Student: The target is pyridoxal phosphate homeostasis protein from Betaproteobacteria.

Target sequence: MPIIPKNISQINQNIQEAITLSSFDEKVTLVAVSKGQPFTNIVTAFDAGIINFGENYLQEALDKKSHLEKLAIQWHFLGPIQSNKCKLITENFDWVHSIDRVKVMKLLNDFRPSYMRPLNICIQINSSGEETKSGIAINNAHEYLNDLIASLKELPMLKLRGIMSIPSNTENINQVVTEFKSMYKLYTELKTQIDTVDTLSMGMSNDYKLAIEHGSNLVRIGTAIFGAREIKINGSDN

Starting binder: MIWRYVRLDGRLFRYYFKGRDLLLFYEDGSPHNYAKIIREPSGRLRAFLHGDNDELLEEMLVKHPSVVREHFRRNDEERDN

A model of the two together, with the target as the first chain:
Amino acid sequence: MPIIPKNISQINQNIQEAITLSSFDEKVTLVAVSKGQPFTNIVTAFDAGIINFGENYLQEALDKKSHLEKLAIQWHFLGPIQSNKCKLITENFDWVHSIDRVKVMKLLNDFRPSYMRPLNICIQINSSGEETKSGIAINNAHEYLNDLIASLKELPMLKLRGIMSIPSNTENINQVVTEFKSMYKLYTELKTQIDTVDTLSMGMSNDYKLAIEHGSNLVRIGTAIFGAREIKINGSDN
Amino acid sequence: MIWRYVRLDGRLFRYYFKGRDLLLFYEDGSPHNYAKIIREPSGRLRAFLHGDNDELLEEMLVKHPSVVREHFRRNDEERDN
């Protein structure tokens, strides 16, 4: 596929340029978000050098993984975590970015097979203040983070790597920058407390350069790699 | 063009169709995102989403599919006349 490899090459150049212009001097991890993509597009992206793939929906991810077992992929779960799905998530993924409560942490820890490396986790922060968004509200983040961190001492099959955000749906670039700055501040505070924290997961197809300029070191890019994704239109309103 | 309105994520947005493209706008008229709509020979409608921050457009297509079907139904009736 000349399109997918070409897109990846351009994104890698853009990432390197953003790193050079930033004051953070950190390598940036590129996670290819493959939701809604056939497994053959994942093979194409892997052959172009992508190792980290992100999925939002458990069953879709499991179906695709069954075709990809030969590839040395690092799998990231990015979607909402239902308690009854924690066993399958922790058995089949290397990273989970969407942690937002202690109950889920305990389930992911307890079901993680002892022969596997600890699960890499990020805590999802709602940097927007919008109640319909997932994650821990940033204005309450210190209290909830302290509770989560205290719980981690008893959860040896989890490794806290950092925090994750999805920016507001907003027309105002200054609002997005404000959210990125708030995330970076929280990240640096957390990093001083916990030696394993080294990941700030923020930035997507339309804003990853700006996110890197404001301290991101992990970006989650879907449409800029794979192009538009398809939705089947339902027969009736819900 | 005539603006139509839809409530997504508790907020009001504007939309209209330009040919087969569904265009979504913030309430103030600034652009948000768009979907290209394709009708299969069977009559089934498929939408193609651009941009990773596409949750609102997906909500619109999933929860309000009649918006799209009515647009294509009206266009079919106009051709028949």

Tutor: All the structures and shifts in binding here are computed, not measured.

Student: The first design changes the binder's A to S at position 47 in a strand, D to N at position 52 in a loop, and K to H at position 63 in a helix. What do the original residues touch?

Tutor: The starting binder has no reliable placement on the target, so we cannot say. Predicted binding is weaker with these changes. The placement stays uncertain, leaving no contacts to explain why.

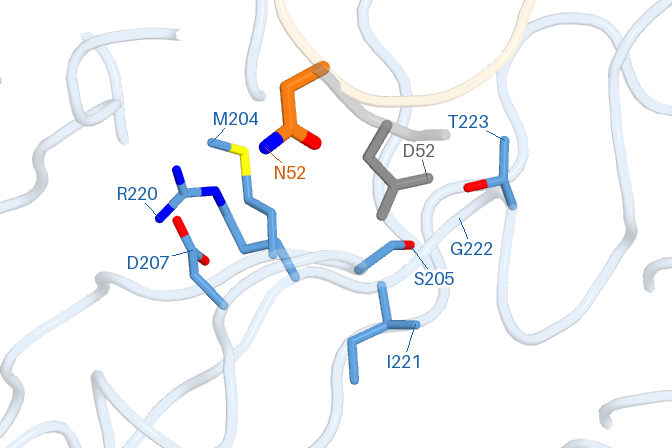
D to N at position 52 near target M204, S205 and T223, with the old side chain gray, the new one orange and target residues blue. The close-ups each come from a single predicted structure, whose polar contacts are dashed; the text goes by what most predictions agree on, which may be fewer bonds.

Student: What about D to N at position 52 alone?

Tutor: That removes a negative charge while keeping the shape. It scores below the start, again without a trustworthy binding position.

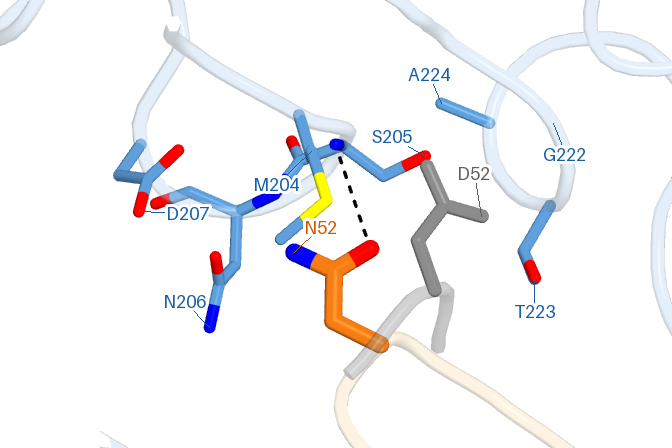
D to N at position 52, with target S205, G222 and T223.

Student: And D to F at position 52?

Tutor: The aromatic ring is predicted to be deleterious. The model still cannot settle where the binder sits, so it offers no structural reason.

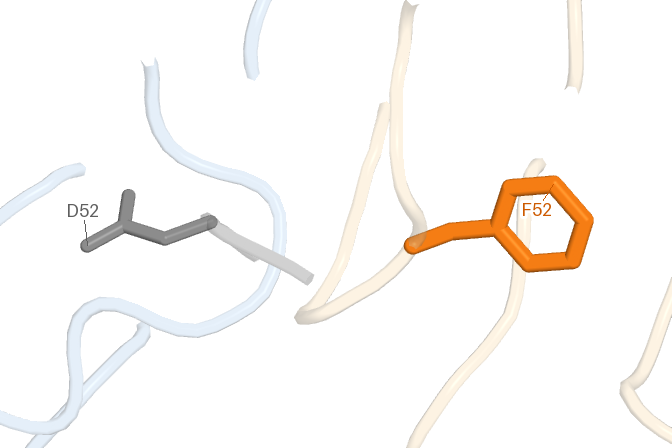
D to F at position 52, with the old binder overlaid on the new pose and no target residue in range.

Student: How does L to Y at position 61 fare, in the first helix?

Tutor: L61 has no dependable contacts in the starting design. With tyrosine, predicted binding is weaker and the docking remains unresolved.

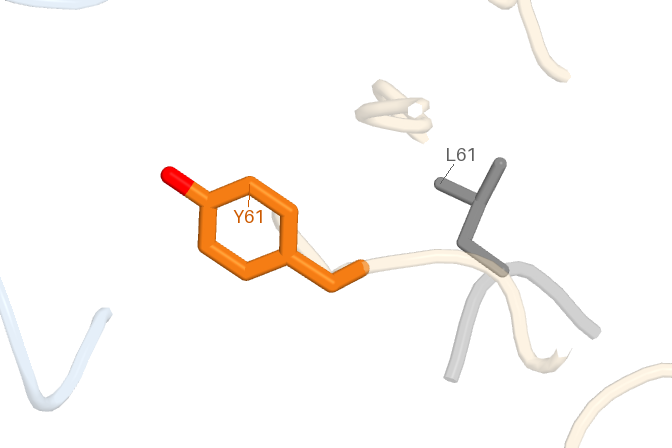
L to Y at position 61, with the old binder overlaid on the new pose and no target residue nearby.

Student: Back in the loop, what does D to W at position 52 do?

Tutor: It also scores below the start and has no reliable placement. Aspartate outranks asparagine, phenylalanine and tryptophan, which may indicate a preference for a small, negatively charged side chain.

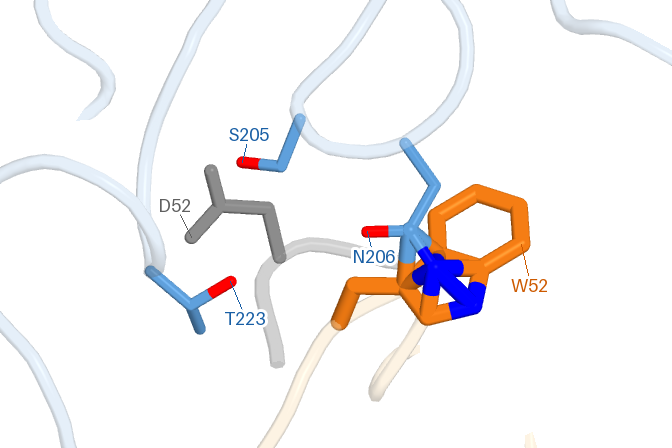
D to W at position 52, with target S205, N206 and T223.

Student: Next is M to R at position 1, at the binder's tip.

Tutor: M1's contacts are likewise unknown. This change is predicted to be beneficial, and the design becomes the current lead. The binder now has a credible placement, but R1 makes no consistent contact with the target, so any effect is presumably indirect.

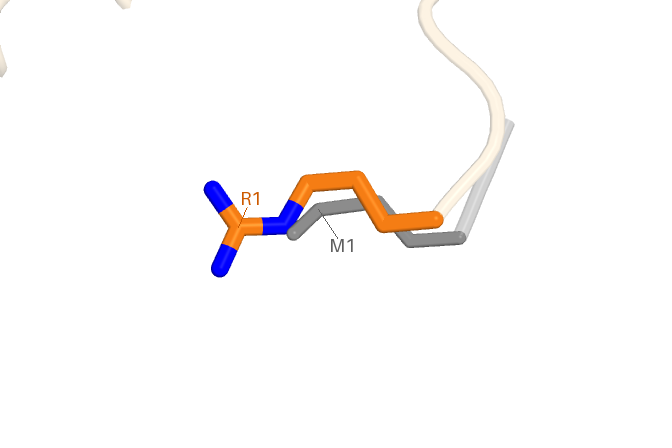
M to R at position 1, with the old binder overlaid on the new pose and no target residue in range.

Student: Keeping R1, what happens with E to L at position 27?

Tutor: E27 is a loop residue with no lasting hold on the target. Predicted binding is much stronger, making this the current lead. L27 rests against target N169. Nearby, binder S30 packs and hydrogen bonds with N169, and binder G29 forms a backbone hydrogen bond with target E171. Hydrogen bonds from binder R11, H32 and L45 to target T132, N169 and I233, respectively, are lost. Removing a negative charge may let this loop settle beside the acidic E171.

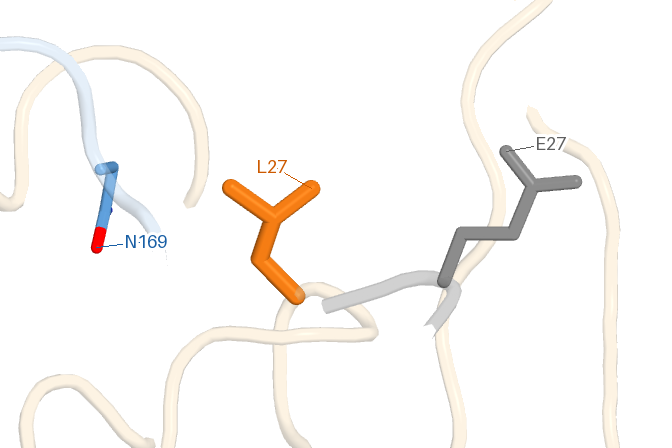
E to L at position 27, with target N169.

Student: Now take G to S at position 29, L to Y at position 61 and R to H at position 69 together.

Tutor: G29 has that backbone bond to target E171, L61 lies against target I231, and R69, in the second helix, hydrogen bonds to the backbone of target G235. The design scores far below the current lead and loses its reliable placement. All the altered residues were at the interface, so none can be singled out.

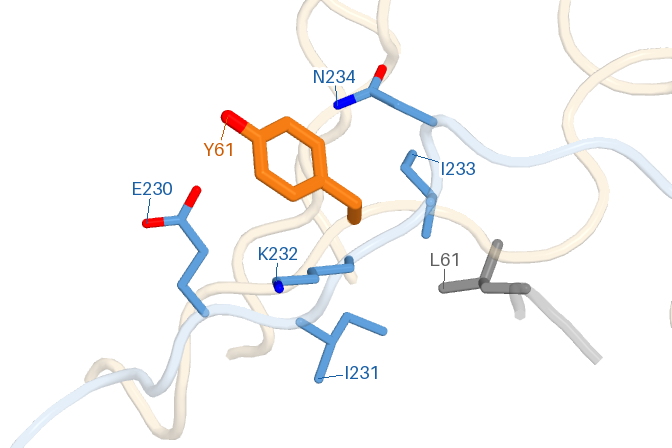
L to Y at position 61, with the variant overlaid on the earlier pose near target I231 and I233.

Student: What about R to F at position 14, P to H at position 65 and R to S at position 69?

Tutor: R14, in a strand, has no regular target partner. P65, in the second helix, nestles against target G235, S236 and D237, while R69 bonds to G235. Predicted binding is weaker. F14 finds no partner, H65 leans on target I233 instead, S69 has no stable contact, and binder L61 leaves I231. A looser hold on the target's tail is a plausible cause.

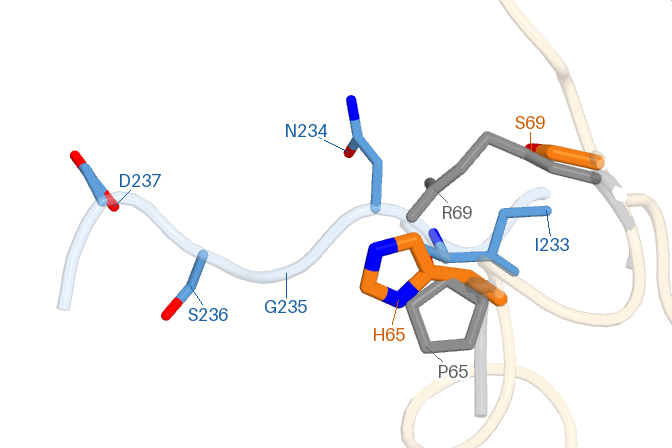
P to H at position 65 and R to S at position 69, with target I233 through D237.

Student: The next design has R to V at position 11, S to D at position 30 and A to V at position 47.

Tutor: R11, in a strand, forms a salt bridge with target E130 and a hydrogen bond with T132. S30 engages target N169. A47 pairs its backbone with target I231 and packs against I231 and I233. The combination scores above the current lead and replaces it, so all three changes carry forward.

V11 gives up the arginine's contacts, D30 bonds to N169 through its backbone, and V47 keeps the alanine's partners. Binder Y26 now meets N169, while L27 loses its packing there and G29 and P31 lose their hold on E171. Valine suits strands and may fill the space by the isoleucines better, but its contribution is not isolated.

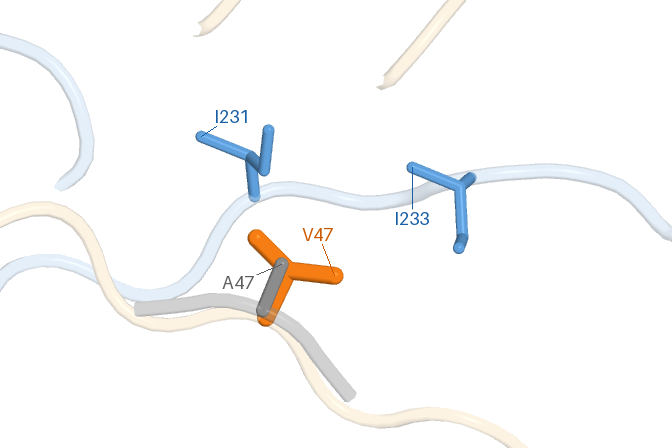
A to V at position 47, with target I231 and I233.

Student: How about G to S at position 29, H to N at position 32 and D to E at position 54?

Tutor: All are in loops. G29 now only grazes target N169, T170 and E171, H32 lies against target N206, and D54 forms salt bridges with target K35 and R229. Together the changes are predicted to be deleterious. Yet those contacts persist, E54 adds packing against R229, and binder N53 and P65 gain contacts with target N169 and N234, respectively. The contacts do not account for the decline.

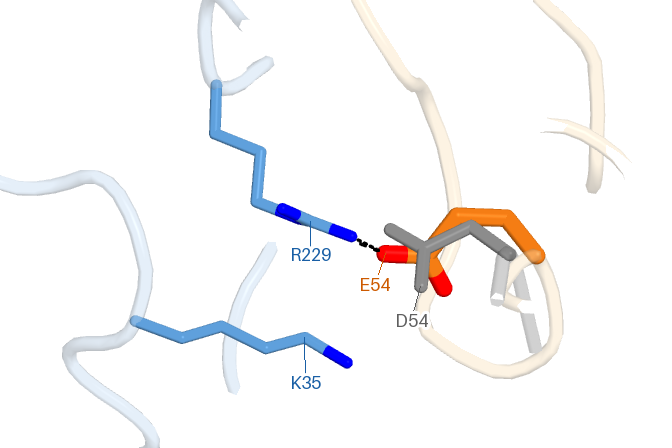
D to E at position 54, with target K35 and R229.

Student: What does G to P at position 51 do?

Tutor: G51 is in the loop just after the strand that pairs with the target, and its backbone hydrogen bonds to target T223. Predicted binding is far weaker, and the placement becomes uncertain. Proline has no backbone NH to donate and restricts backbone angles, so it probably disrupts this turn.

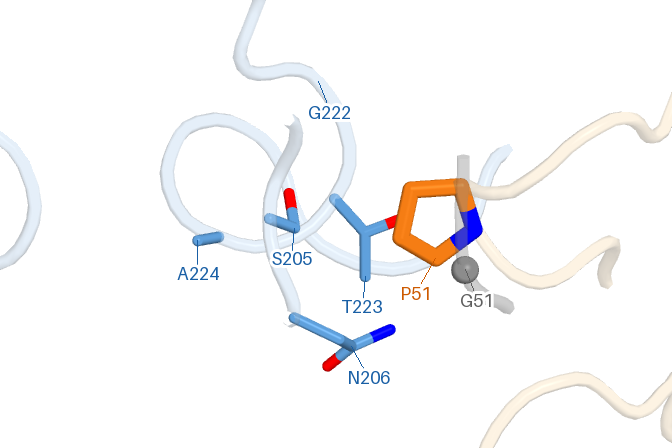
G to P at position 51, with the variant overlaid on the earlier pose near target G222 and T223.

Student: And E to W at position 58?

Tutor: From the first helix, E58 hydrogen bonds to target Y57, forms a salt bridge with R229 and packs against I231. Tryptophan scores far below the current lead. Only the I231 packing survives, and binder N53 also slips off target N169. The site appears to need the carboxylate, whose polar interactions a large ring does not replace.

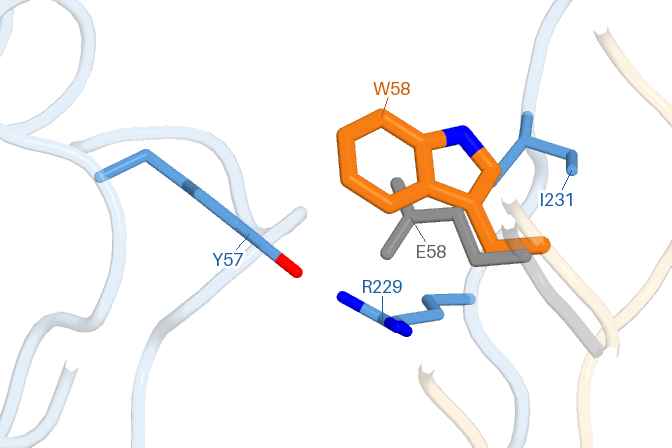
E to W at position 58, with target Y57, R229 and I231.

Student: What about D to L at position 30?

Tutor: D30 holds target N169 through its backbone. The change is predicted to be deleterious, although L30 keeps that bond and adds packing against target T170 and E171, and binder P65 reaches target N234. A greasy side chain may be a poor match for that polar loop, despite the added contact.

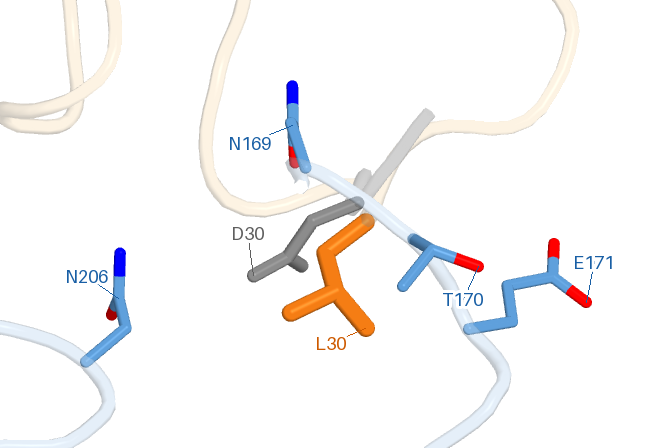
D to L at position 30, with target N169, T170 and E171.

Student: Next door, how does G to D at position 29 fare?

Tutor: G29 only skims target N169 through E171. With aspartate, predicted binding is much weaker. D29 just brushes E171, and binder D30 loses its bond to N169, though binder P31 and R69 pick up target E171 and N238, respectively. The loop may rely on glycine's flexibility, which would also fit the declines in designs containing S29. Repulsion from E171 could add to the cost.

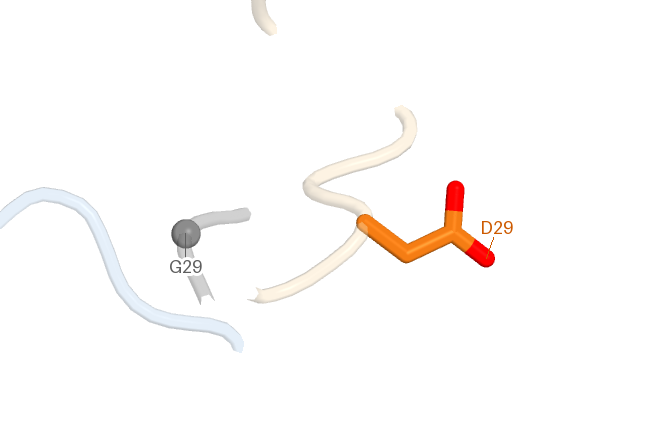
G to D at position 29, with the old binder overlaid on the new pose and no target residue nearby.

Student: What happens with V to S at position 62?

Tutor: V62, in the first helix, makes only glancing contact with target I231, K232 and I233. The change is predicted to be neutral, so the current lead stays. S62 brushes the same residues plus N238, suggesting that this side chain contributes little.

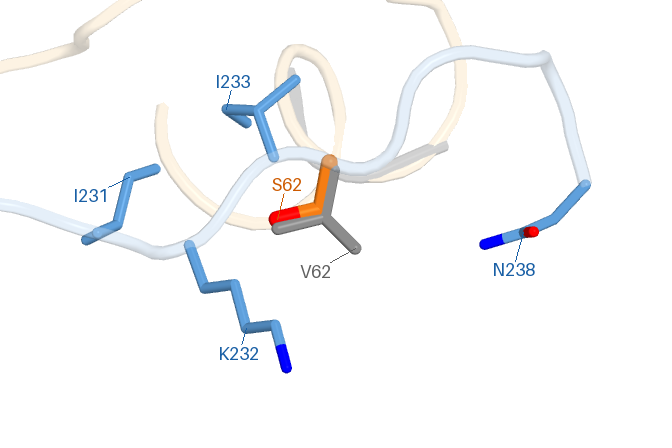
V to S at position 62, with target I231, K232, I233 and N238.

Student: And L to V at position 61?

Tutor: In the current lead, L61 lies only lightly against target I231 and I233. The design scores far below it and has no dependable placement. Such faint contacts hardly explain that. Since the designs with tyrosine also fall, leucine's particular shape may support the binder's own packing, and valine is less suited to a helix.

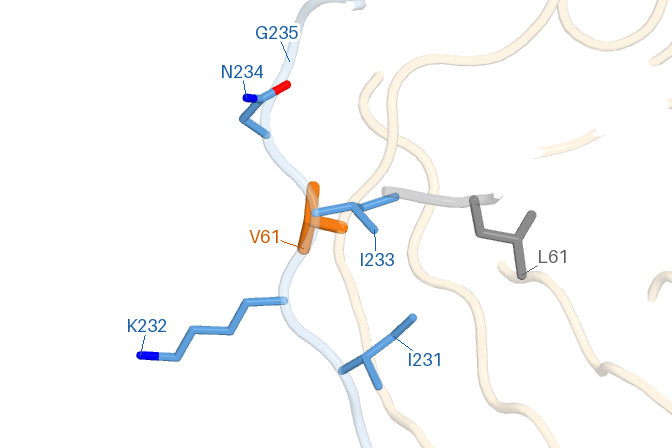
L to V at position 61, with the variant overlaid on the earlier pose near target I231 and I233.

Student: What about F to L at position 48, E to T at position 55 and R to M at position 69?

Tutor: F48, in the pairing strand, rests on target E230. E55, in the first helix, grazes target N56, and R69 bonds to the backbone of G235. Predicted binding is weaker. L48 still meets E230, binder R46 adds packing there, and T55 brushes target K35. M69 touches G235 without the hydrogen bond. That loss may matter, since every design replacing R69 declines, but it is never changed alone.

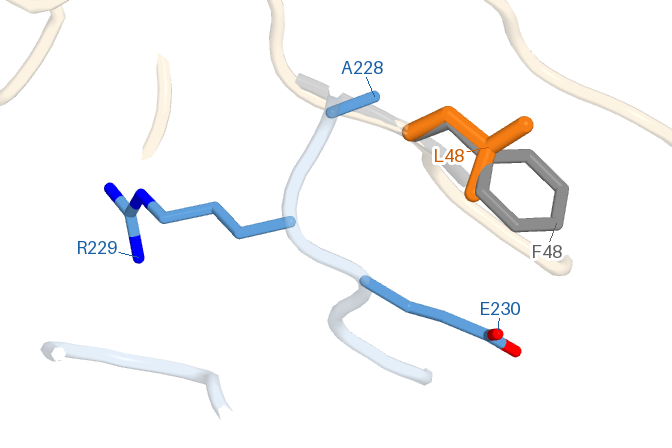
F to L at position 48, with target A228, R229 and E230.

Student: Which design comes out best overall?

Tutor: The one carrying R1, V11, L27, D30 and V47. Its predicted binding is far stronger than the start's, and its interface is modelled with confidence.

Final binder: RIWRYVRLDGVLFRYYFKGRDLLLFYLDGDPHNYAKIIREPSGRLRVFLHGDNDELLEEMLVKHPSVVREHFRRNDEERDN

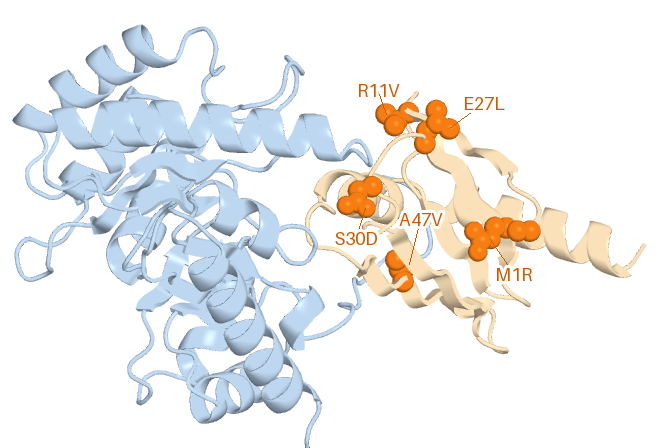
The whole final complex, with the target pale blue, the binder pale orange and side chains that differ from the start as orange spheres.

Student: So what does this target want from a binder?

Tutor: The predictions favor a strand laid along target R229 through I233. Binder V47 and L49 pair with the target's backbone and, with L45, offer hydrophobic side chains to I231 and I233. Binder R44 and R46 supply positive charge for target E230, against which F48 packs.

In the turn that follows, they favor glycine at 51 and aspartate at 52, which hydrogen bonds to target S205, G222 and T223, while N53 bonds to the backbone of target P167. Acidic side chains at 54 and 58 meet target R229, with D54 also reaching K35 and E58 reaching Y57. Binder Y26, D30 and N33 hold target N169, and R69 secures G235.

The predictions argue against proline at 51, tryptophan at 58, leucine at 30, a return to glutamate at 27, and replacing G29, D52 or L61. Position 62 tolerates serine, but even lightly touching residues such as G29 and L61 can matter greatly to predicted binding.